User: My minibinder covers a patch of strands, loops and helix on the ribosomal silencing factor RsfS. What holds it there?

Target: MAGKKVRSASEMLATIVTEGIFEKKGEDVVTIDLRKMHNAVADFFVVCHAGSRAQVEAIADSVQMEVKKAVGHNVWKKEGFENAEWVLLDYVDVVVHIFQETARKYYRLEDLWADAEIRLCKPAPPAKKKTKKNASAEEV

Starting binder: QEEEEPEAAEEMVEKMMSLVKRLRKADESEEEEVLEEIQELVKEAKKSEGLKDLAKNFRKFLFIARRFIRRRRR

Modelled complex:
């Protein structure tokens, strides 16, 4: 029995969200697992930041595209595009928070759930062609 | 003048964070009181032209706060 993790639908959704964030180079991507709370507002928050308004908007669009592609879900509600300092995408069981870096530091949303399990996400390895070094001295 | 705006905003952020922390641990009777305080804080930020961006960001805190109550009452 290989130790494969069985993920719930909300865990899978949170993972898909992180993939959309990494596609547009979202930074310091964390998940906050809220499921242990009796009256939790969601199963997960996914939090990240970016360096500009334009990048925040690009991440938000990428997340929506990835979720729609992977599981066919449309965002239930979205907030914050007016100034793109803090964009919220509500997928009911997963709520995505995309900040400009200064806003993330200023509002410190994660501190409000410091007692929850917070995990730093790492991007998946690129699924691309081989390295460019395969053409070393062979032709000489 | 503009210097007072950043100090007032910082105080409002600290209060908002305190209120959300209280809401997380509140029982049913406290939840409505805390939500009302959060709503008043958002309203206060909206009154000041120099705090409009703060007020917009505070709507995300209010959005979160309302989910606590909506889920418990149903």

Reply: The binder's first helix lies against target Y106, Y107, R108 and L112. Its third crosses target W86, L88 and D90 and reaches the loop around V41. All structures and binding effects here are predicted, not measured. Mutated residues are always the binder's, and their contact partners the target's.

User: The starting binder is our working design. Does E10W, M17Y, R71L leave binding unchanged?

Reply: No, predicted binding goes down. Y17 gains a hydrogen bond to the R108 backbone, but W10 only grazes Y106, and L71 cannot make arginine's hydrogen bonds to the A40 and V41 backbone.

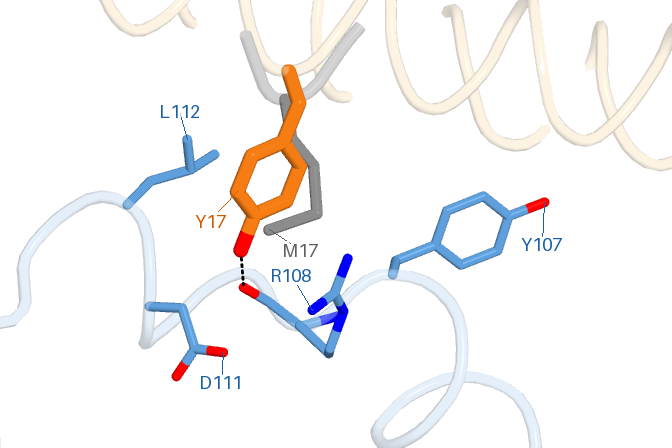
M17Y near target R108 and L112, with the old side chain gray, the new one orange and target residues blue. Here and below, any dashes link polar atoms that lie close in one sampled model; only those that persist from model to model count as bonds in the text.

User: How does E14A, N57Q, R72Y affect the favourability of binding?

Reply: It falls sharply in the prediction. A14 loses the R108 salt bridge, Y72 leaves N39, and the longer Q57 keeps its hydrogen bond to E85 but loses the one to Y107. Any of these could contribute.

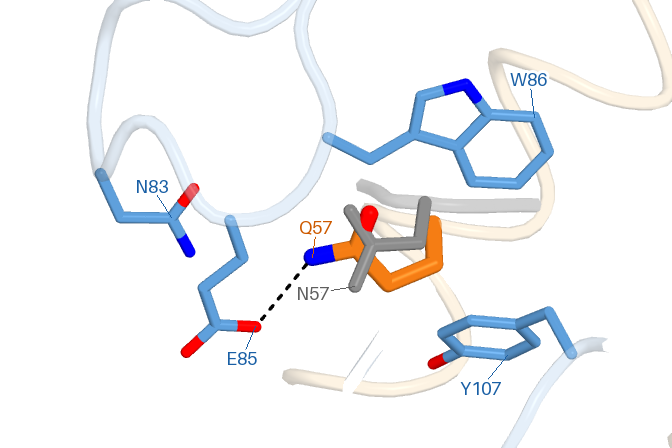
N57Q beside target E85, W86 and Y107.

User: Compared with the working design, does V13M, K60A, R67Y improve binding?

Reply: No, modelled binding declines greatly, and the binder shifts. M13 moves from Y106 and Y107 to R108, A60 loses the hydrogen bond to the W86 backbone, and Y67 replaces the D90 salt bridge with a hydrogen bond.

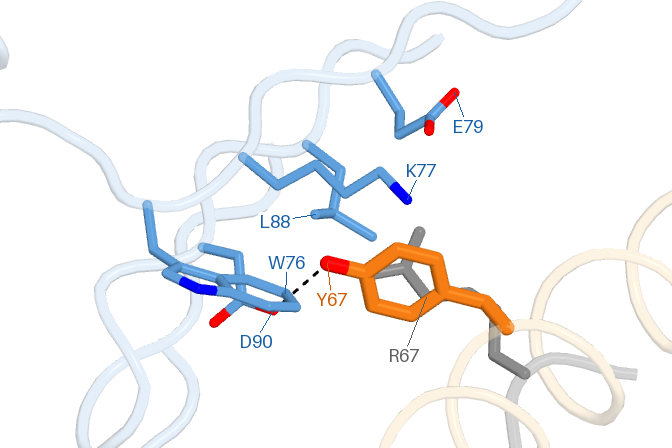
R67Y near target K77, L88 and D90, with the old binder laid onto the new pose.

User: Does R59E, F63L, F68W leave binding unchanged?

Reply: No, predicted binding drops steeply. L63 keeps K77 but loses L88 and D90, E59 has no lasting partner, and W68 adds N39. Losing the ring across the target's strands may be costly.

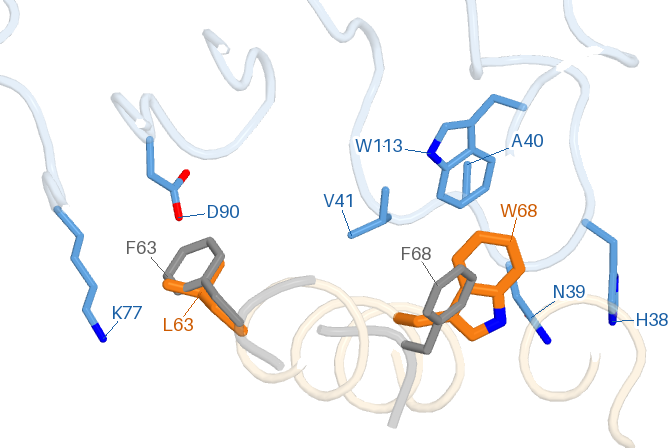
F68W and F63L among target N39, V41, K77 and W113.

User: How is favourability affected by A9G, M17V, R72K?

Reply: It is computed to go far down. G9 gains a backbone hydrogen bond to Y106, but the shorter V17 loses R108, and K72 lets go of N39.

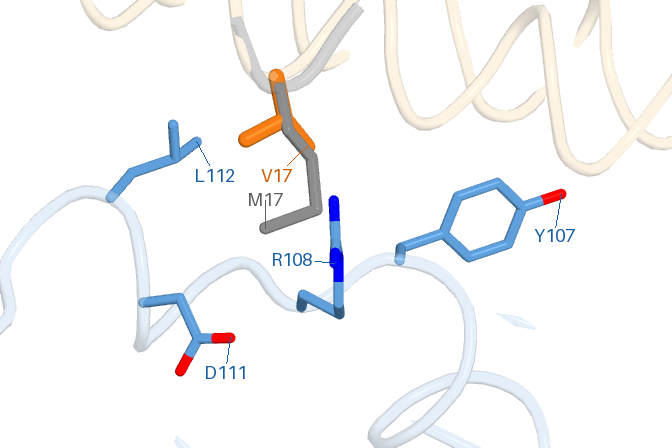
M17V near target R108 and L112.

User: Does the V13A, R67E, R72V mutant improve on the working design?

Reply: No, predicted binding is far worse, with no reliable placement of the binder to read contacts from. R67 pairs with D90 in the working design, so glutamate there plausibly brings repulsion.

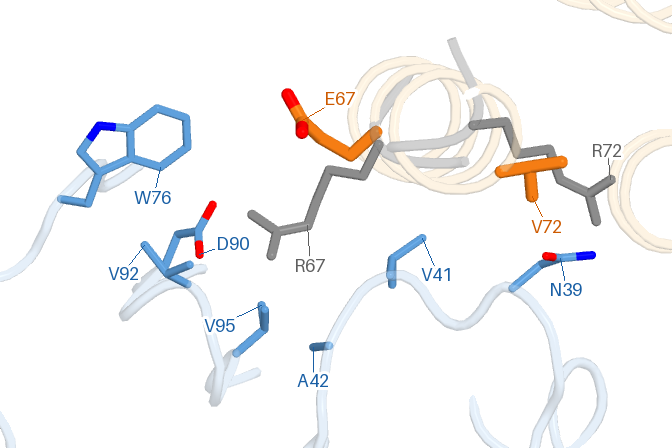
R67E and R72V with target N39, V41 and D90.

User: Is binding unchanged by E10Y, L54P, R71E?

Reply: No, it is predicted to fall heavily, and the binding arrangement is uncertain. Proline may distort the third helix where L54 meets Y107, and glutamate cannot donate R71's hydrogen bonds to the target backbone.

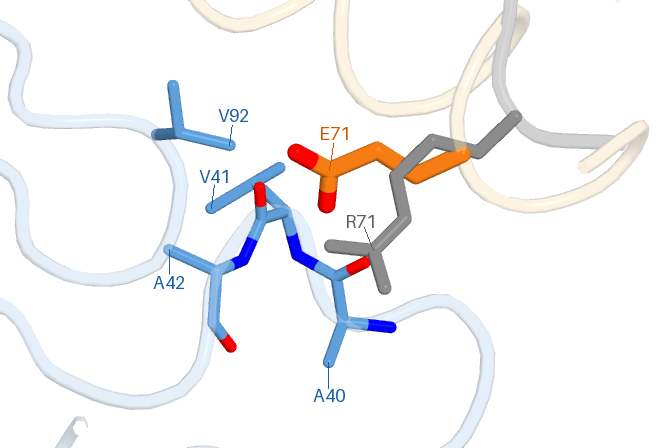
R71E with target A40 and V41.

User: What does E14P alone do to favourability?

Reply: It goes far down in the model. The salt bridge to R108 disappears, and proline, lacking a backbone amide hydrogen, probably disturbs the first helix too.

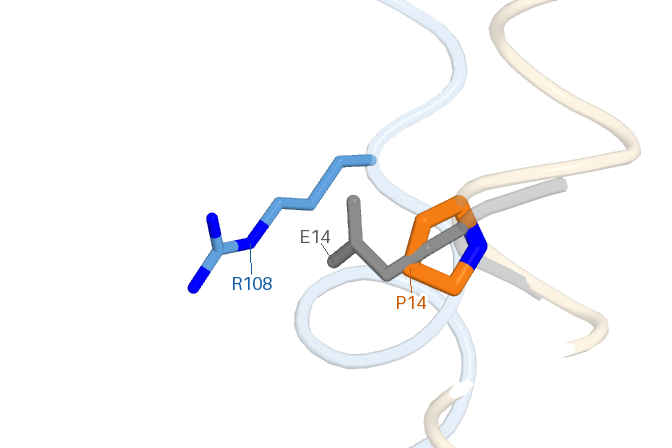
E14P beside target R108.

User: Does E10A bind better than the working design?

Reply: No, predicted binding is on a par. A10 only brushes Y106, and binder R71 loses some hold on A40 and V41, suggesting those contacts are dispensable. The mutation is not kept.

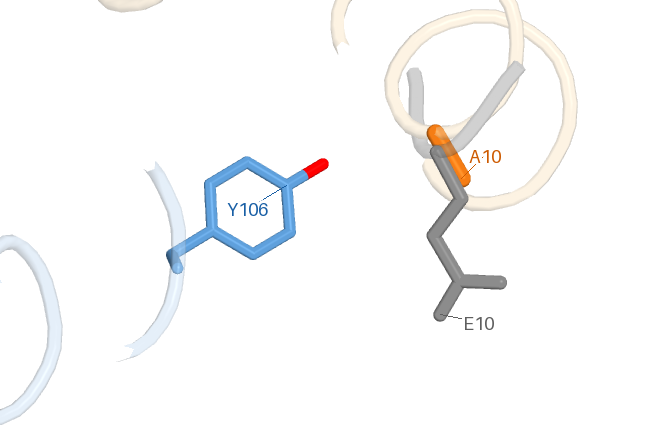
E10A beside target Y106.

User: Does L54V leave binding unchanged?

Reply: Yes, it is predicted to be about the same. The shorter valine scarcely reaches Y107, so leucine's packing there seems to add little. L54 stays.

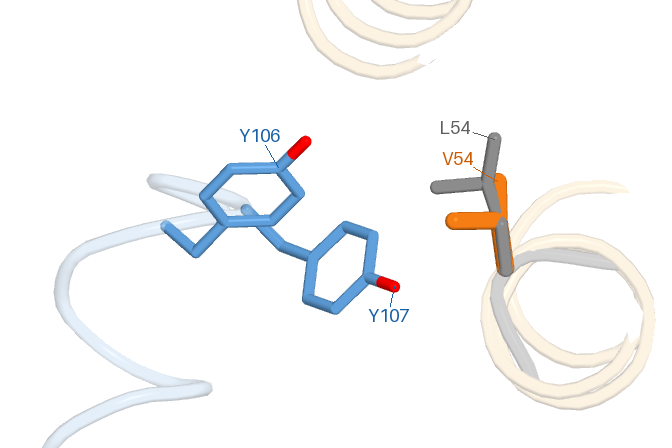
L54V near target Y106 and Y107.

User: How does A9F affect favourability?

Reply: Computed favourability drops greatly. Phenylalanine rests against Y106, which alanine hardly reaches, so the contacts do not explain the loss.

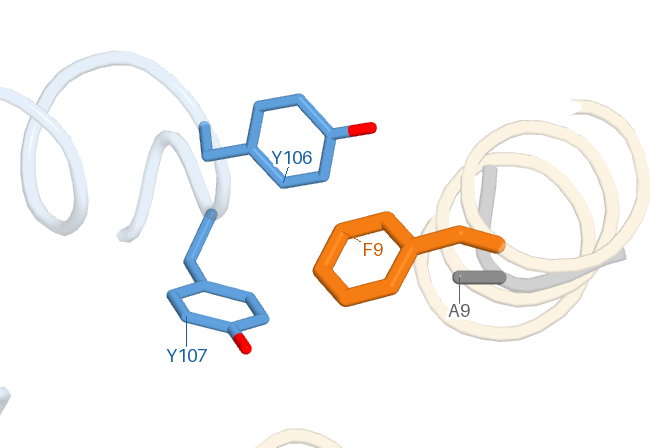
A9F near target Y106 and Y107.

User: Against the working design, is R24I, K60Q, R71M an improvement?

Reply: No, predicted binding declines. Q60 preserves lysine's contacts, but I24 loses the D115 salt bridge and the hydrogen bond to the L112 backbone, while M71 loses those to A40 and V41. These nonpolar replacements are the likelier cause.

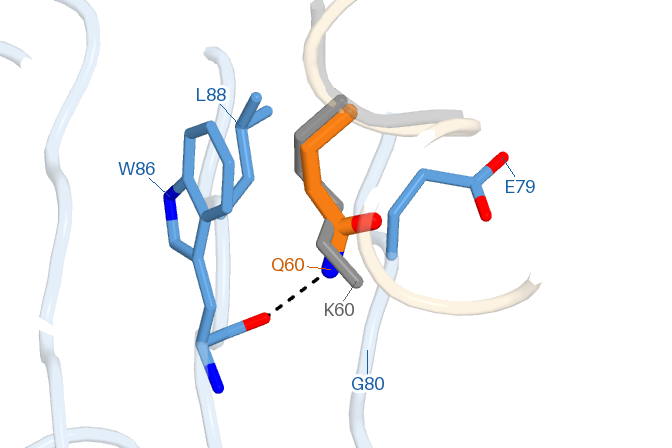
K60Q among target E79, W86 and L88.

User: Does binding stay the same with F61I, R67Y, F68M?

Reply: No, it goes far down in the prediction, and no dependable pose emerges. The mutant removes rings that meet W86, Y107 and W113, along with the charge facing D90, any of which might matter.

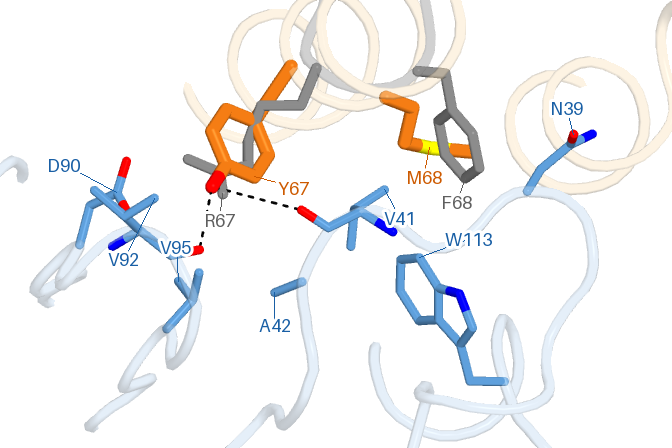
R67Y and F68M with target V41, D90 and W113.

User: How does favourability respond to V13L, M17I, R72K?

Reply: It is essentially unaffected in the model, so the working design is still the starting binder. L13 retains Y106 and Y107, I17 keeps only L112, and K72 loses N39. Similar losses accompany A9G, M17V, R72K, so they alone seem not to explain that mutant's fall.

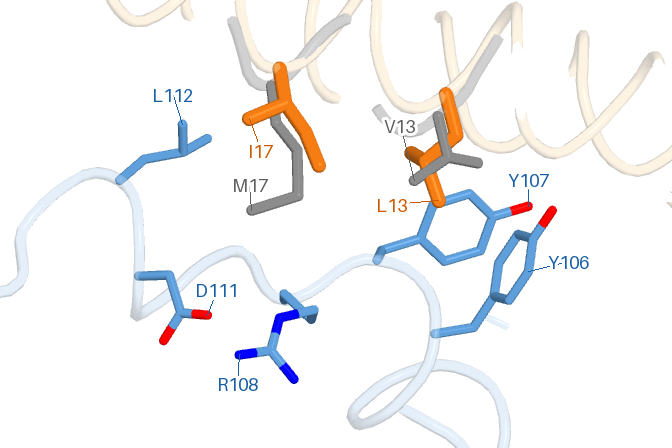
M17I and V13L near target Y106, Y107 and L112.

User: Compared with the working design, does A9G, F63Y, F68I improve binding?

Reply: Yes, predicted binding improves, and this becomes the working design. Y63 keeps the ring's packing against K77, L88 and D90 and adds a hydrogen bond to D90. Position 9 still just skims Y106, and I68 holds V41 but loses W113. The tyrosine hydroxyl is a plausible source of the gain, though no mutant isolates it.

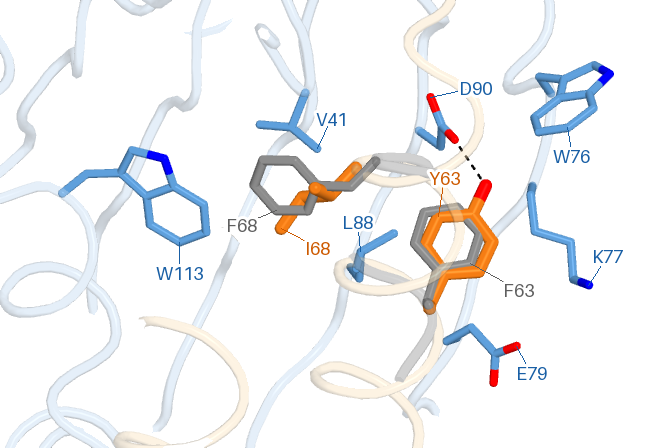
F63Y and F68I among target V41, K77, L88 and D90.

User: Does adding A8L, M17R, K56E leave binding unchanged?

Reply: No, modelled binding goes up, and all three are carried forward. Position 8 makes no lasting contact, and position 56 remains at the fringe near E82. R17 packs against R108 and L112 as methionine does, adding a hydrogen bond to the Y107 backbone and a salt bridge to D111. These may outweigh the nearby positive charge of R108, but the credit cannot be divided.

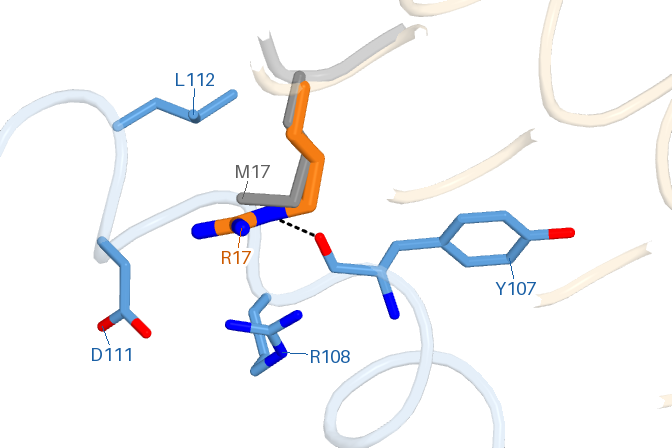
M17R among target Y107, R108, D111 and L112.

User: How is favourability affected by R67K?

Reply: It goes up in the prediction, and K67 joins the working design. Lysine keeps the D90 salt bridge and the hydrogen bond to the V92 backbone, gives up the one to V41, and adds packing against D90 and V95. Its slimmer tip may fit better while supplying the same charge.

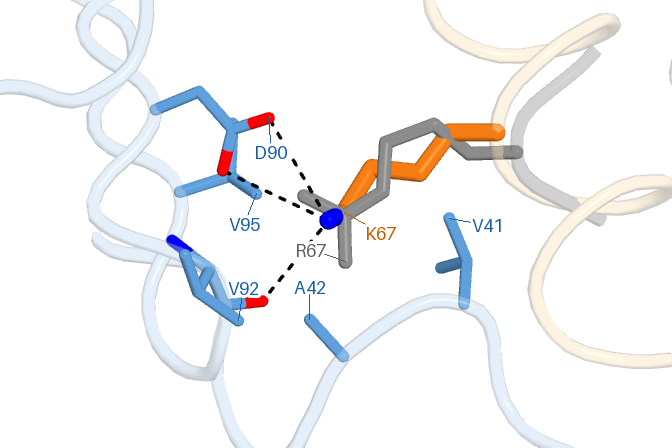
R67K among target V41, D90, V92 and V95.

User: Does L54V, K60T, I64L improve on that working design?

Reply: No, predicted binding is comparable, so none is kept. V54 loosens on Y107, T60 loses the hydrogen bond to the W86 backbone, and L64 trades W113 for F45 and L88. The new packing may offset the losses.

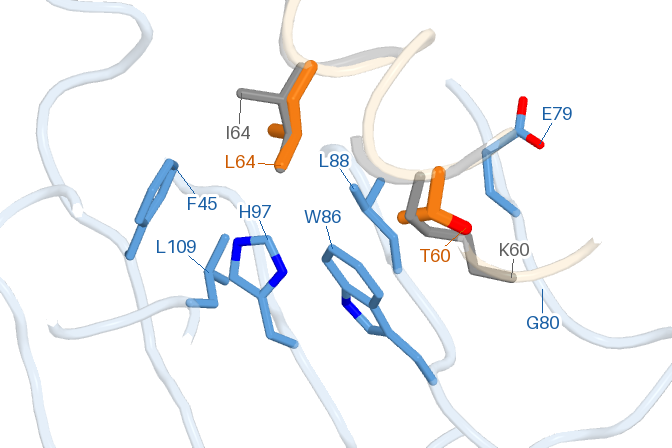
I64L and K60T near target F45, W86, L88 and H97.

User: Which design is best overall?

Reply: The one carrying A8L, A9G, M17R, K56E, F63Y, R67K and F68I. It is predicted to bind far better than the start, with a confidently modelled interface.

Final binder: QEEEEPELGEEMVEKMRSLVKRLRKADESEEEEVLEEIQELVKEAKKSEGLKDLAENFRKFLYIARKIIRRRRR

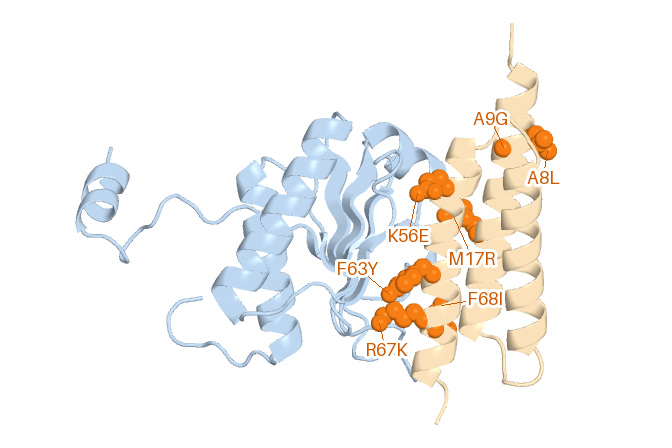
The final complex, with the target pale blue, the binder pale orange and side chains that differ from the start as orange spheres.

User: What does this target want from a binder?

Reply: On the third helix, the predictions favor a positive residue at 67, preferably lysine, and a tyrosine at 63, both engaging target D90. Nearby, binder F61 and I64 provide nonpolar cover for target W86, while binder N57 hydrogen-bonds to target E85 and Y107. On the first helix, they favor designs with valine or leucine at 13 against the target's tyrosines, glutamate at 14 facing R108, and arginines at 17 and 24 reaching the target backbone, with R24 also pairing with D115.

Alanine at 10 and valine at 54 are tolerated. The predictions argue against proline in these helices and phenylalanine at 9. Less certainly, because the evidence comes from combined mutations, they also disfavor removing the positive charge at 67, the ring at 63, or the arginines at 24 and 71.